# Point mutations in a minibinder against a CBM35 protein

The target is a carbohydrate-binding protein with a CBM35 domain, from Actinomycetes.

Target sequence: MHAADPANIRVGARVIECPTCVDGSRVGYIGGPNTLAVRVTGVPQAGERTLTVVYETEQPRTLKLAVDDGPVRELTLAGARSWLIPARTSVRLRLPKGACWIRFFNDTGSAPDINTVTVS

Starting binder sequence: DDYFYDRNGEPTPAALAAMRRHGLSAADAAKVRYFELPDGRPAYLYEEDDRIVLFIQKASGKFVAYDVPRRR

Modelled complex:
């Protein structure tokens, strides 16, 4: 899933150009009041799944995430110390059957930029 | 094939040509970082205070180079 997909909801976060990203774009400016919610659909049954995030950050940043209104997970993401070199991280999350939102935010600071989010 | 560096770690003629077109010298090759794009293509990044240049290798072996604006 592309973070910049128009089905996703951005609050203050922005789609920006990224020559090293899938489809040439990513979502940036996540942090403080700015958030990204990614739509996940088609989950065949409730259960634990792997969420893989392709992201970019020049300096280590915290990314917080939650499924719908569920518990917040906090990831400290070091990246590749360049806004142009993508990095990957994976986390296990319990997803409901069907559809949900995965919210990405950092209420106390700046988060990395997000290119893609994959559920497997 | 690694078309940016030869087996001795020196920039290849194709890499030097691309670098010179963007105002970089052979000595600047030491500052270039290798990585792979999400689709697997080799990419090489010169990212310094003066400028950012991204090199992406085509199937032909030639490089396409981009001047990239610095993000703050």
């Amino acid at each position: 899933m592309h973070a910049a997909d128009p089905a996703n909801i951005r609050v203050g976060a922005r789609v920006i150009e990224c020559p090293t990203c899938v489809d040439g774009s990513r979502v940036g400016y996540i942090g403080g009041p700015n958030t990204l919610a990614v739509r996940v659909t088609g989950v065949p049954q409730a259960g634990e799944r792997t969420l893989t995030v392709v992201y970019e950050t020049e300096q280590p940043r915290t990314l917080k995430l939650a499924v719908d209104d569920g518990p917040v997970r906090e990831l400290t993401l070091a990246g590749a110390r360049s806004w142009l070199i993508p990095a990957r991280t994976s986390v296990r999350l319990r997803l409901p059957k069907g559809a949900c939102w995965i919210r990405f935010f950092n209420d106390t600071g700046s988060a990395p930029d997000i290119n893609t989010v994959t559920v497997s | 094939d690694d078309y940016f560096y030869d087996r001795n770690g020196e920039p290849t003629p194709a890499a030097l040509a691309a670098m010179r077109r963007h105002g970089l010298s052979a000595a600047d090759a030491a500052k270039v970082r290798y990585f792979e794009l999400p689709d697997g293509r080799p990419a090489y990044l010169y990212e310094e205070d003066d400028r950012i240049v991204l090199f992406i290798q085509k199937a032909s072996g030639k490089f396409v180079a981009y001047d990239v604006p610095r993000r703050r």

All the structures and effects described here come from computation, and none has been measured.

1. My guess, going by the prediction, is that serine in place of the binder's Pro13 leaves binding about the same. The position is in the first helix, and neither residue keeps any contact with the target, so trading a rigid ring for a small hydroxyl has little to act on. The starting design remains the running best.

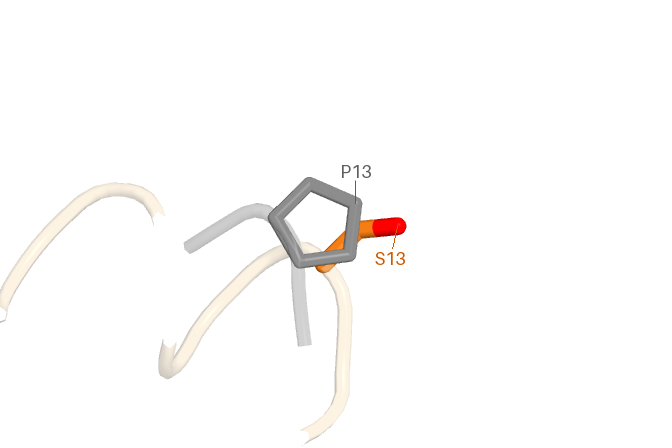
Serine (orange) in place of the binder's Pro13 (gray), with no target residue, which would be blue, near enough to draw. Each close-up shows one of several predicted models, with close polar atoms joined by dashes; the discussion ignores those that don't recur across predictions.

2. Methionine in place of the binder's Leu45 is predicted to weaken binding to the target. From the second strand, the leucine rests against Leu84 and Ile85, a hydrophobic pair in a target loop. With methionine, the binder cannot be placed reliably. Both side chains are nonpolar, so I infer that this patch suits a compact, branched shape better than a long, flexible one. Leucine stays.

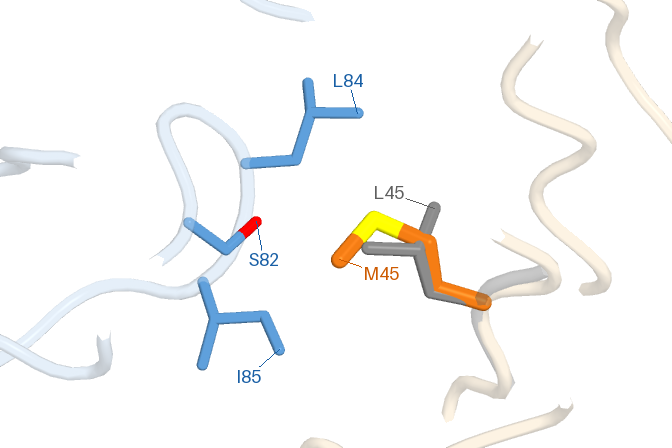
Methionine in place of the binder's Leu45, laid onto the earlier design's pose beside the target's Ser82, Leu84 and Ile85.

3. For glutamate in place of the binder's Leu45, the computed effect on binding is unfavorable. Again there is no trustworthy pose from which to read new contacts. In the original arrangement, a carboxylate would face the target's Leu84 and Ile85, probably giving up water with no countercharge in return. Like methionine, it also lacks leucine's shape, and it is not kept.

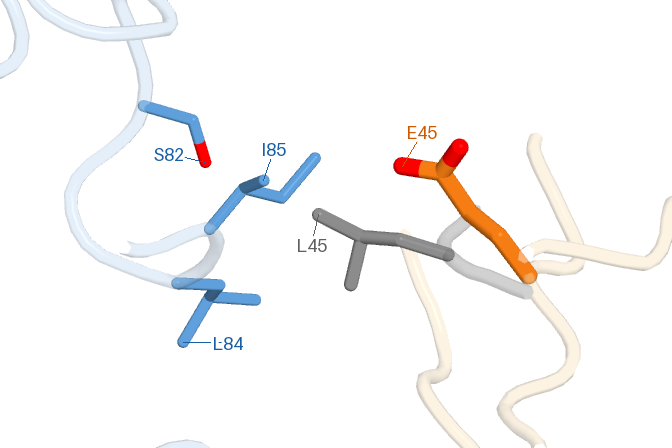
Glutamate in place of the binder's Leu45, with the target's Ser82, Leu84 and Ile85.

4. Here's what aspartate in place of Ala14 does to this binder: it keeps predicted affinity roughly unchanged. This first-helix position has no lasting contact with the target before or after. Elsewhere, the binder's Pro38 comes to lie against the target's Pro86, but with no evident benefit, and the mutation is left behind.

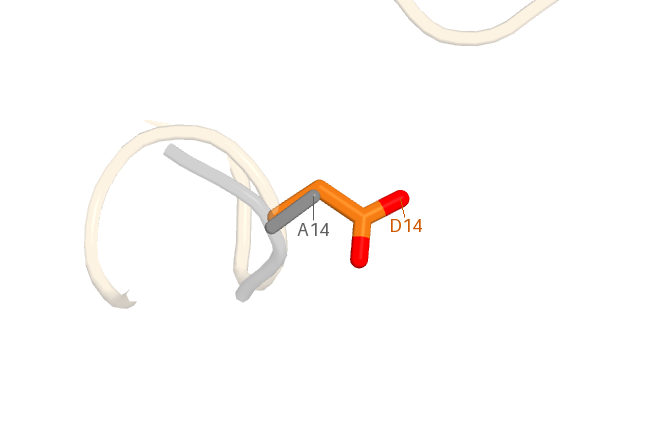
Aspartate in place of the binder's Ala14, with no target residue close enough to show.

5. The variant with valine in place of the binder's Leu54 is one to drop, as it is expected to bind the target worse. The leucine extends from the third strand to Pro19 and Thr20, in another target loop. Valine is a carbon shorter and may not span that gap, however well it suits a strand. The modelled complex is too uncertain to confirm this.

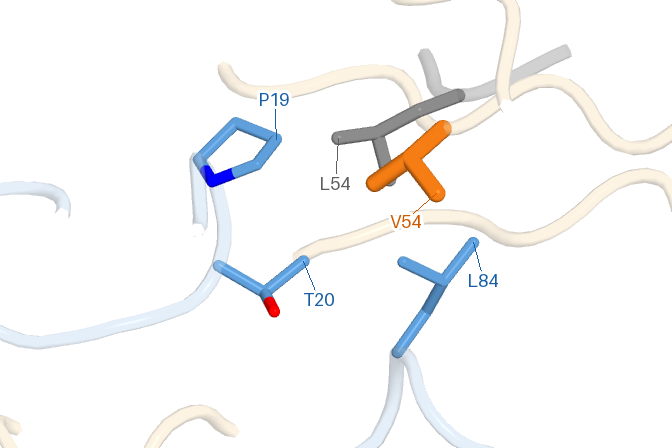
Valine in place of the binder's Leu54, with the target's Pro19, Thr20 and Leu84.

6. My reading of the prediction is that aspartate in place of the binder's Ala26 strengthens binding. Neither residue engages the target from this spot in the second helix. Elsewhere, the binder's Arg71 is no longer near the like charge of the target's Arg26, although the binder's Arg33 now approaches the target's Arg81. The binder's Pro38 also meets the target's Pro86, as it did without benefit in variant 4. These shifts do not clearly explain the gain, but Asp26 joins the running best.

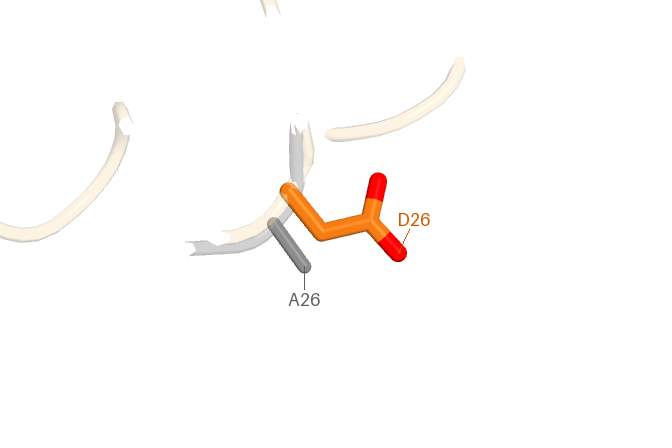
Aspartate in place of the binder's Ala26, with no target residue within drawing distance.

7. Leucine in place of the binder's Pro38 is modelled as weakening binding to the target. This proline, in the loop after the first strand, nestles against the target's Val22 and Pro86, whereas the leucine variant finds no convincing way to sit on the target. Proline both restrains the backbone and offers a compact nonpolar surface, and leucine may disturb either role. Proline is retained.

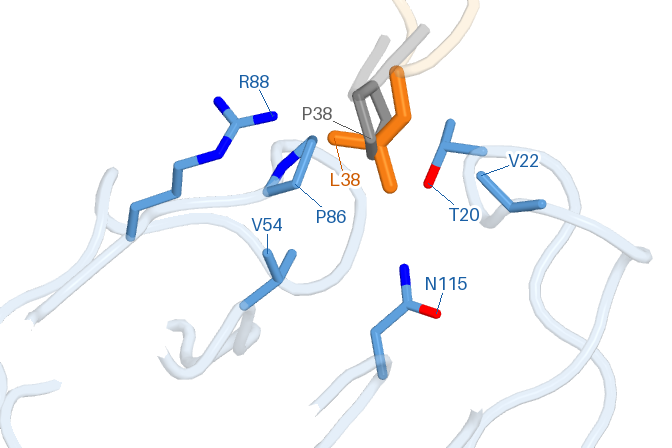
Leucine in place of the binder's Pro38, with target residues including Val22, Pro86 and Arg88.

8. For phenylalanine in place of the binder's Tyr3, the predicted effect on binding is favorable. The mutation removes a hydroxyl from a ring in the N-terminal loop, making it more hydrophobic. Neither ring holds a contact with the target in this comparison, so the contacts leave the improvement unexplained. Phe3 is carried forward with Asp26.

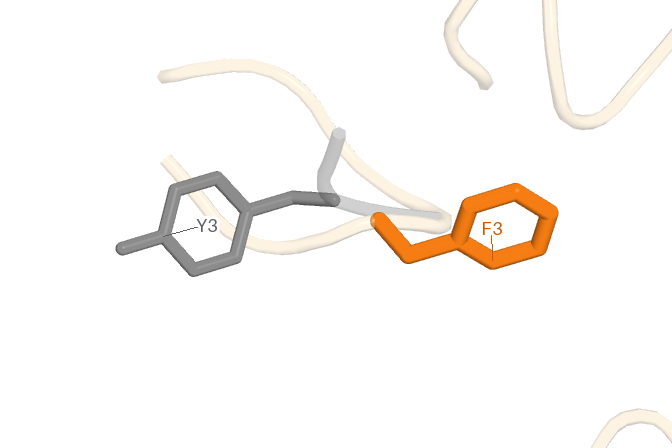
Phenylalanine in place of the binder's Tyr3, with no target residue near enough to appear.

9. Here's what valine in place of Pro38 does to this binder: it lowers computed affinity. Valine still touches the target's Val22 and Pro86, but the backbone hydrogen bond that proline makes to the target's Arg88 in the running best is gone. With leucine also falling short, hydrophobicity alone seems insufficient here, and I suspect that the ring holds the loop in a useful shape. Proline stays.

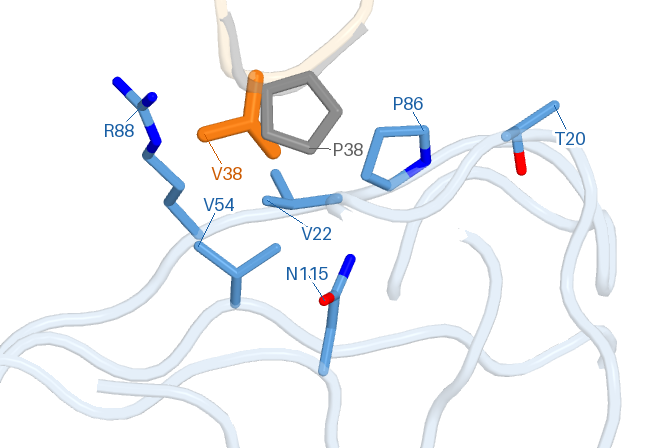
Valine in place of the binder's Pro38, with target residues including Val22, Pro86 and Arg88.

10. The variant with phenylalanine in place of the binder's Tyr5 is set aside, since it is predicted to bind worse. Neither residue makes a persistent contact from this loop position, so the interface offers no explanation. The same chemical change helped two residues away, a reminder that each tyrosine has to be judged in its own surroundings.

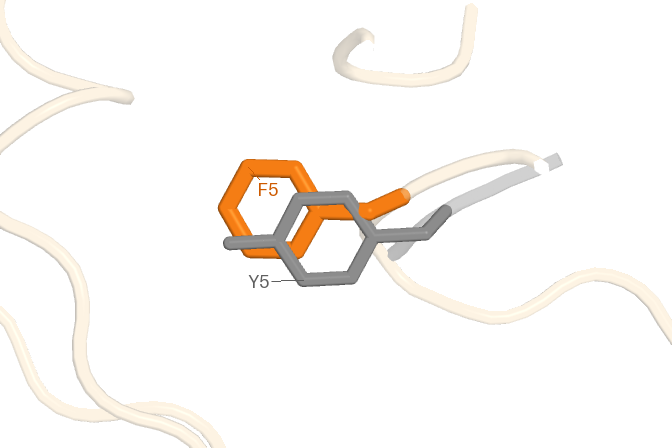
Phenylalanine in place of the binder's Tyr5, with no target residue close enough to draw.

11. My guess from the modelling is that isoleucine in place of the binder's Leu37 weakens binding. Both isomers lean on the target's Thr20 from the first strand, and the binder's Ile56 now reaches that threonine too. Next door, however, the binder's Pro38 loses its backbone hydrogen bond to the target's Arg88. Branching closer to the main chain may nudge the adjoining loop out of position. The running best keeps leucine.

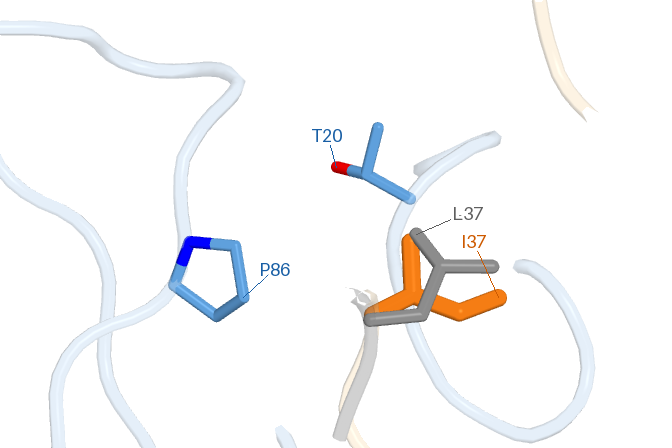
Isoleucine in place of the binder's Leu37, with the target's Thr20 and Pro86.

12. Alanine in place of the binder's Phe35 is predicted to weaken binding to the target severely. This first-strand ring bridges two target loops, touching Thr20 in one and Ile85 and Pro86 in the other. With only a methyl group left, no dependable pose emerges. The likely cause is a gap in the middle of the hydrophobic interface, and the mutation is discarded.

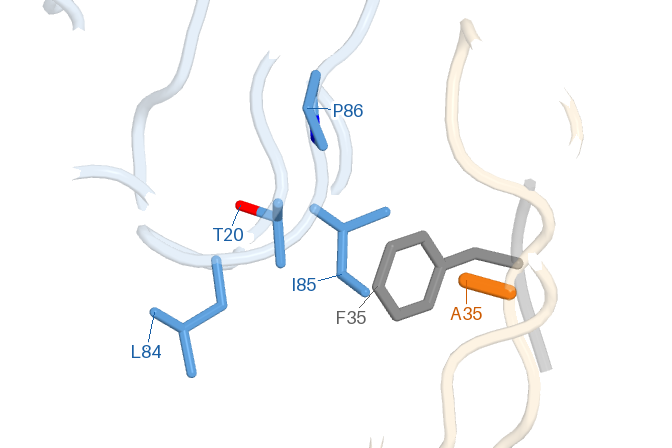
Alanine in place of the binder's Phe35, with the target's Thr20, Leu84, Ile85 and Pro86.

13. For glutamate in place of the binder's Asp28, the modelled effect on binding is favorable. This second-helix side chain grows by a methylene, keeps its charge and still has no regular partner on the target. Elsewhere, the binder's Phe4 settles against the target's Val54, Pro86 and Ala87, and the binder's Glu47 is no longer close to the target's Glu58. The backbone hydrogen bond from the binder's Pro38 to the target's Arg88 is lost, so it is evidently dispensable. More nonpolar burial and less repulsion could account for the gain, though how the mutation brings them about is unclear. Glu28 enters the running best.

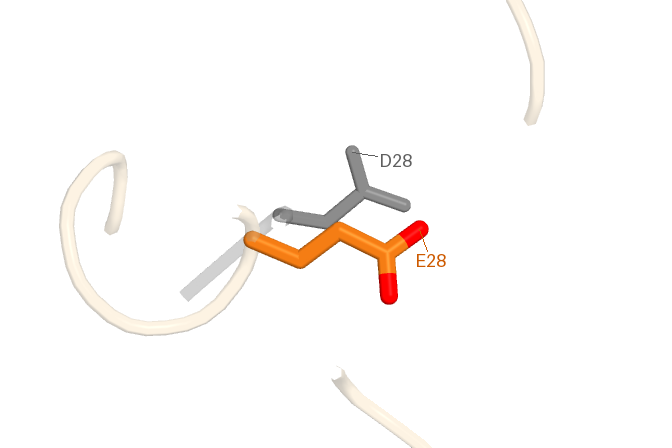
Glutamate in place of the binder's Asp28, with no target residue near enough to show.

14. Here's what glutamine in place of Arg71 does to this binder: it raises predicted affinity. In the starting design, this arginine in the C-terminal tail lies on the target's Trp83 and forms a salt bridge with its Asp113, but in the running best it has no stable contact. Glutamine just grazes the target's Ile16 and Glu17, and the binder's Val68 regains its contact with the target's Pro19. A shorter, neutral side chain may let the tail lie more comfortably. Gln71 is carried forward.

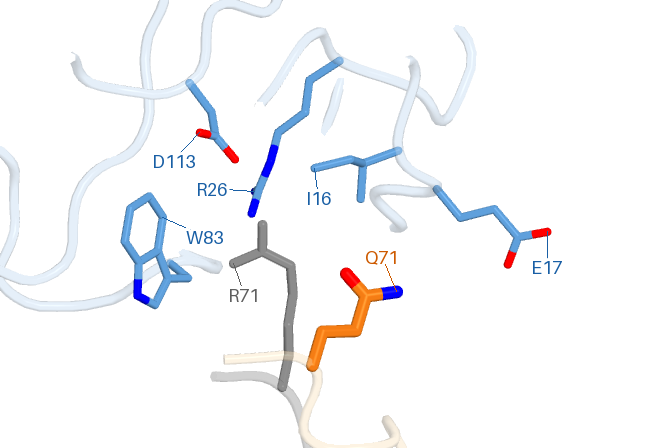
Glutamine in place of the binder's Arg71, with the target's Ile16, Glu17, Arg26, Trp83 and Asp113.

15. The variant with glutamate in place of the binder's Gln71 is dropped, because it is computed to bind worse. The light touch on the target's Ile16 and Glu17 disappears, and the binder's Val68 comes off the target's Pro19. Glutamate has nearly the shape of glutamine, which points to charge, plausibly repulsion by the target's Glu17. Of the three residues seen here, the neutral one fares best.

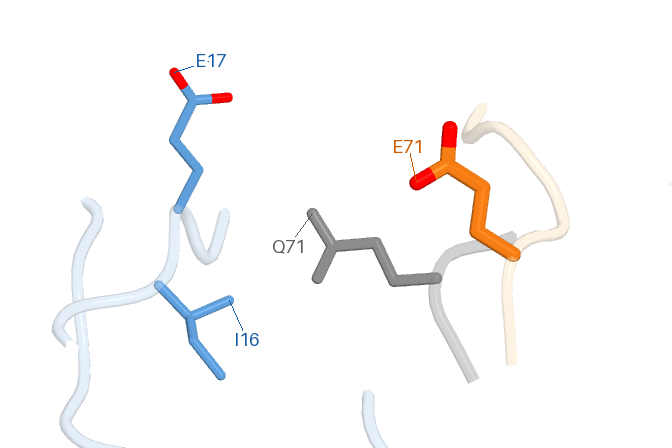
Glutamate in place of the binder's Gln71, with the target's Ile16 and Glu17.

16. My expectation from the prediction is that glutamine in place of the binder's Glu47 weakens binding greatly. Both residues hydrogen-bond to the target's Ser82 from the second strand. The visible losses are elsewhere: the binder's Arg33 gives up a hydrogen bond to the backbone of the target's Arg81, and the binder's Val68 leaves the target's Pro19. A carboxylate is a stronger acceptor than an amide and might also help orient Arg33, though that is conjecture. Glutamate stays.

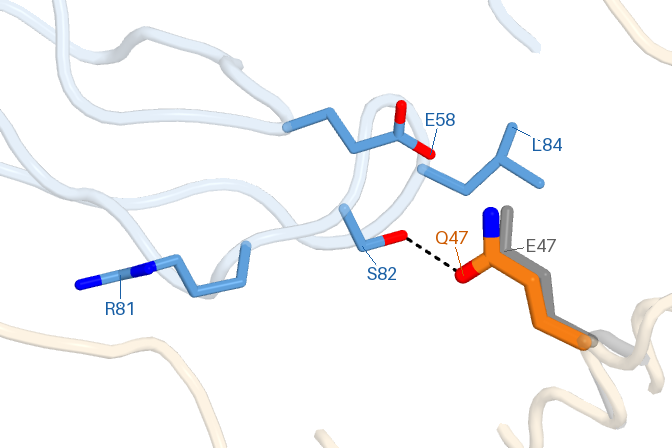
Glutamine in place of the binder's Glu47, with the target's Glu58, Arg81, Ser82 and Leu84.

17. Methionine in place of the binder's Phe35 is expected to weaken binding to the target sharply. Where the ring spans the target's Thr20, Ile85 and Pro86, methionine yields no well-defined complex. Since a sizeable nonpolar chain fares badly, as alanine does, I infer that the site needs the broad, rigid face of the ring. The running best is unchanged.

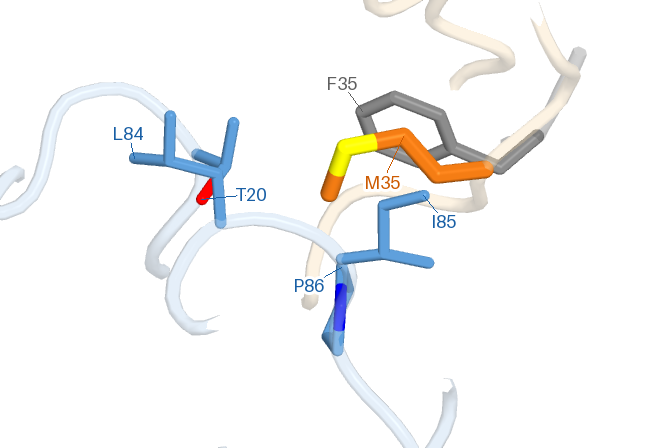
Methionine in place of the binder's Phe35, laid onto the earlier design's pose beside the target's Thr20, Leu84, Ile85 and Pro86.

The best design overall is variant 14, which carries Phe3, Asp26, Glu28 and Gln71. It is predicted to bind far better than the starting design, and its interface is modelled with confidence.

Final binder sequence: DDFFYDRNGEPTPAALAAMRRHGLSDAEAAKVRYFELPDGRPAYLYEEDDRIVLFIQKASGKFVAYDVPRQR

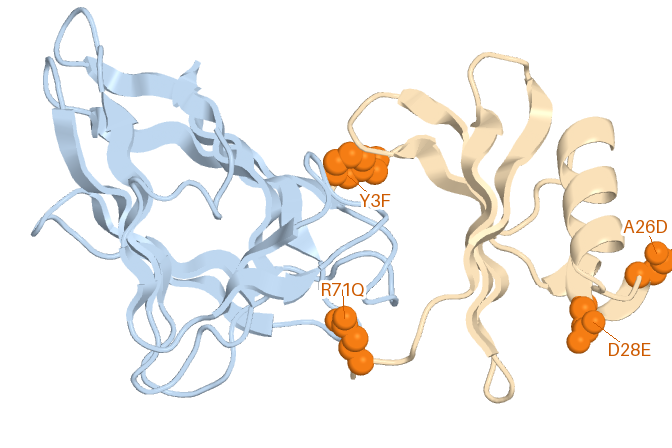
The whole final complex, with the target pale blue, the binder pale orange and the side chains that differ from the start as orange spheres.

The predictions favor a binder that lays closely fitted nonpolar side chains across two target loops, one bearing Pro19, Thr20 and Val22 and the other Leu84, Ile85 and Pro86. On the binder, that means an aromatic ring at 35, leucines at 37, 45 and 54, and proline at 38, with Val68 adding to the packing. Beside this patch, they favor a carboxylate at binder position 47 facing the target's Ser82, while the binder's Arg33 hydrogen-bonds to the target backbone at Ala80 and Arg81.

Both ends of the binder extend the final modelled interface. Its Phe3 now lies against the target's Pro86, Ala87 and Arg88, and its Asp1 and Asp2 hydrogen-bond to the target's Thr89 and Arg88, the latter backbone to backbone. The binder's Arg72 takes up the target's Trp83 and Asp113 despite nearby target arginines, although no mutation tests its contribution.

The predictions argue against shrinking, reshaping or charging the binder's central hydrophobic residues, neutralizing its Glu47, or placing an acid beside the target's Glu17. They favor preserving that center and exploring the tails and second helix, where a less polar ring at 3, acids at 26 and 28 and a neutral amide at 71 each improve computed binding.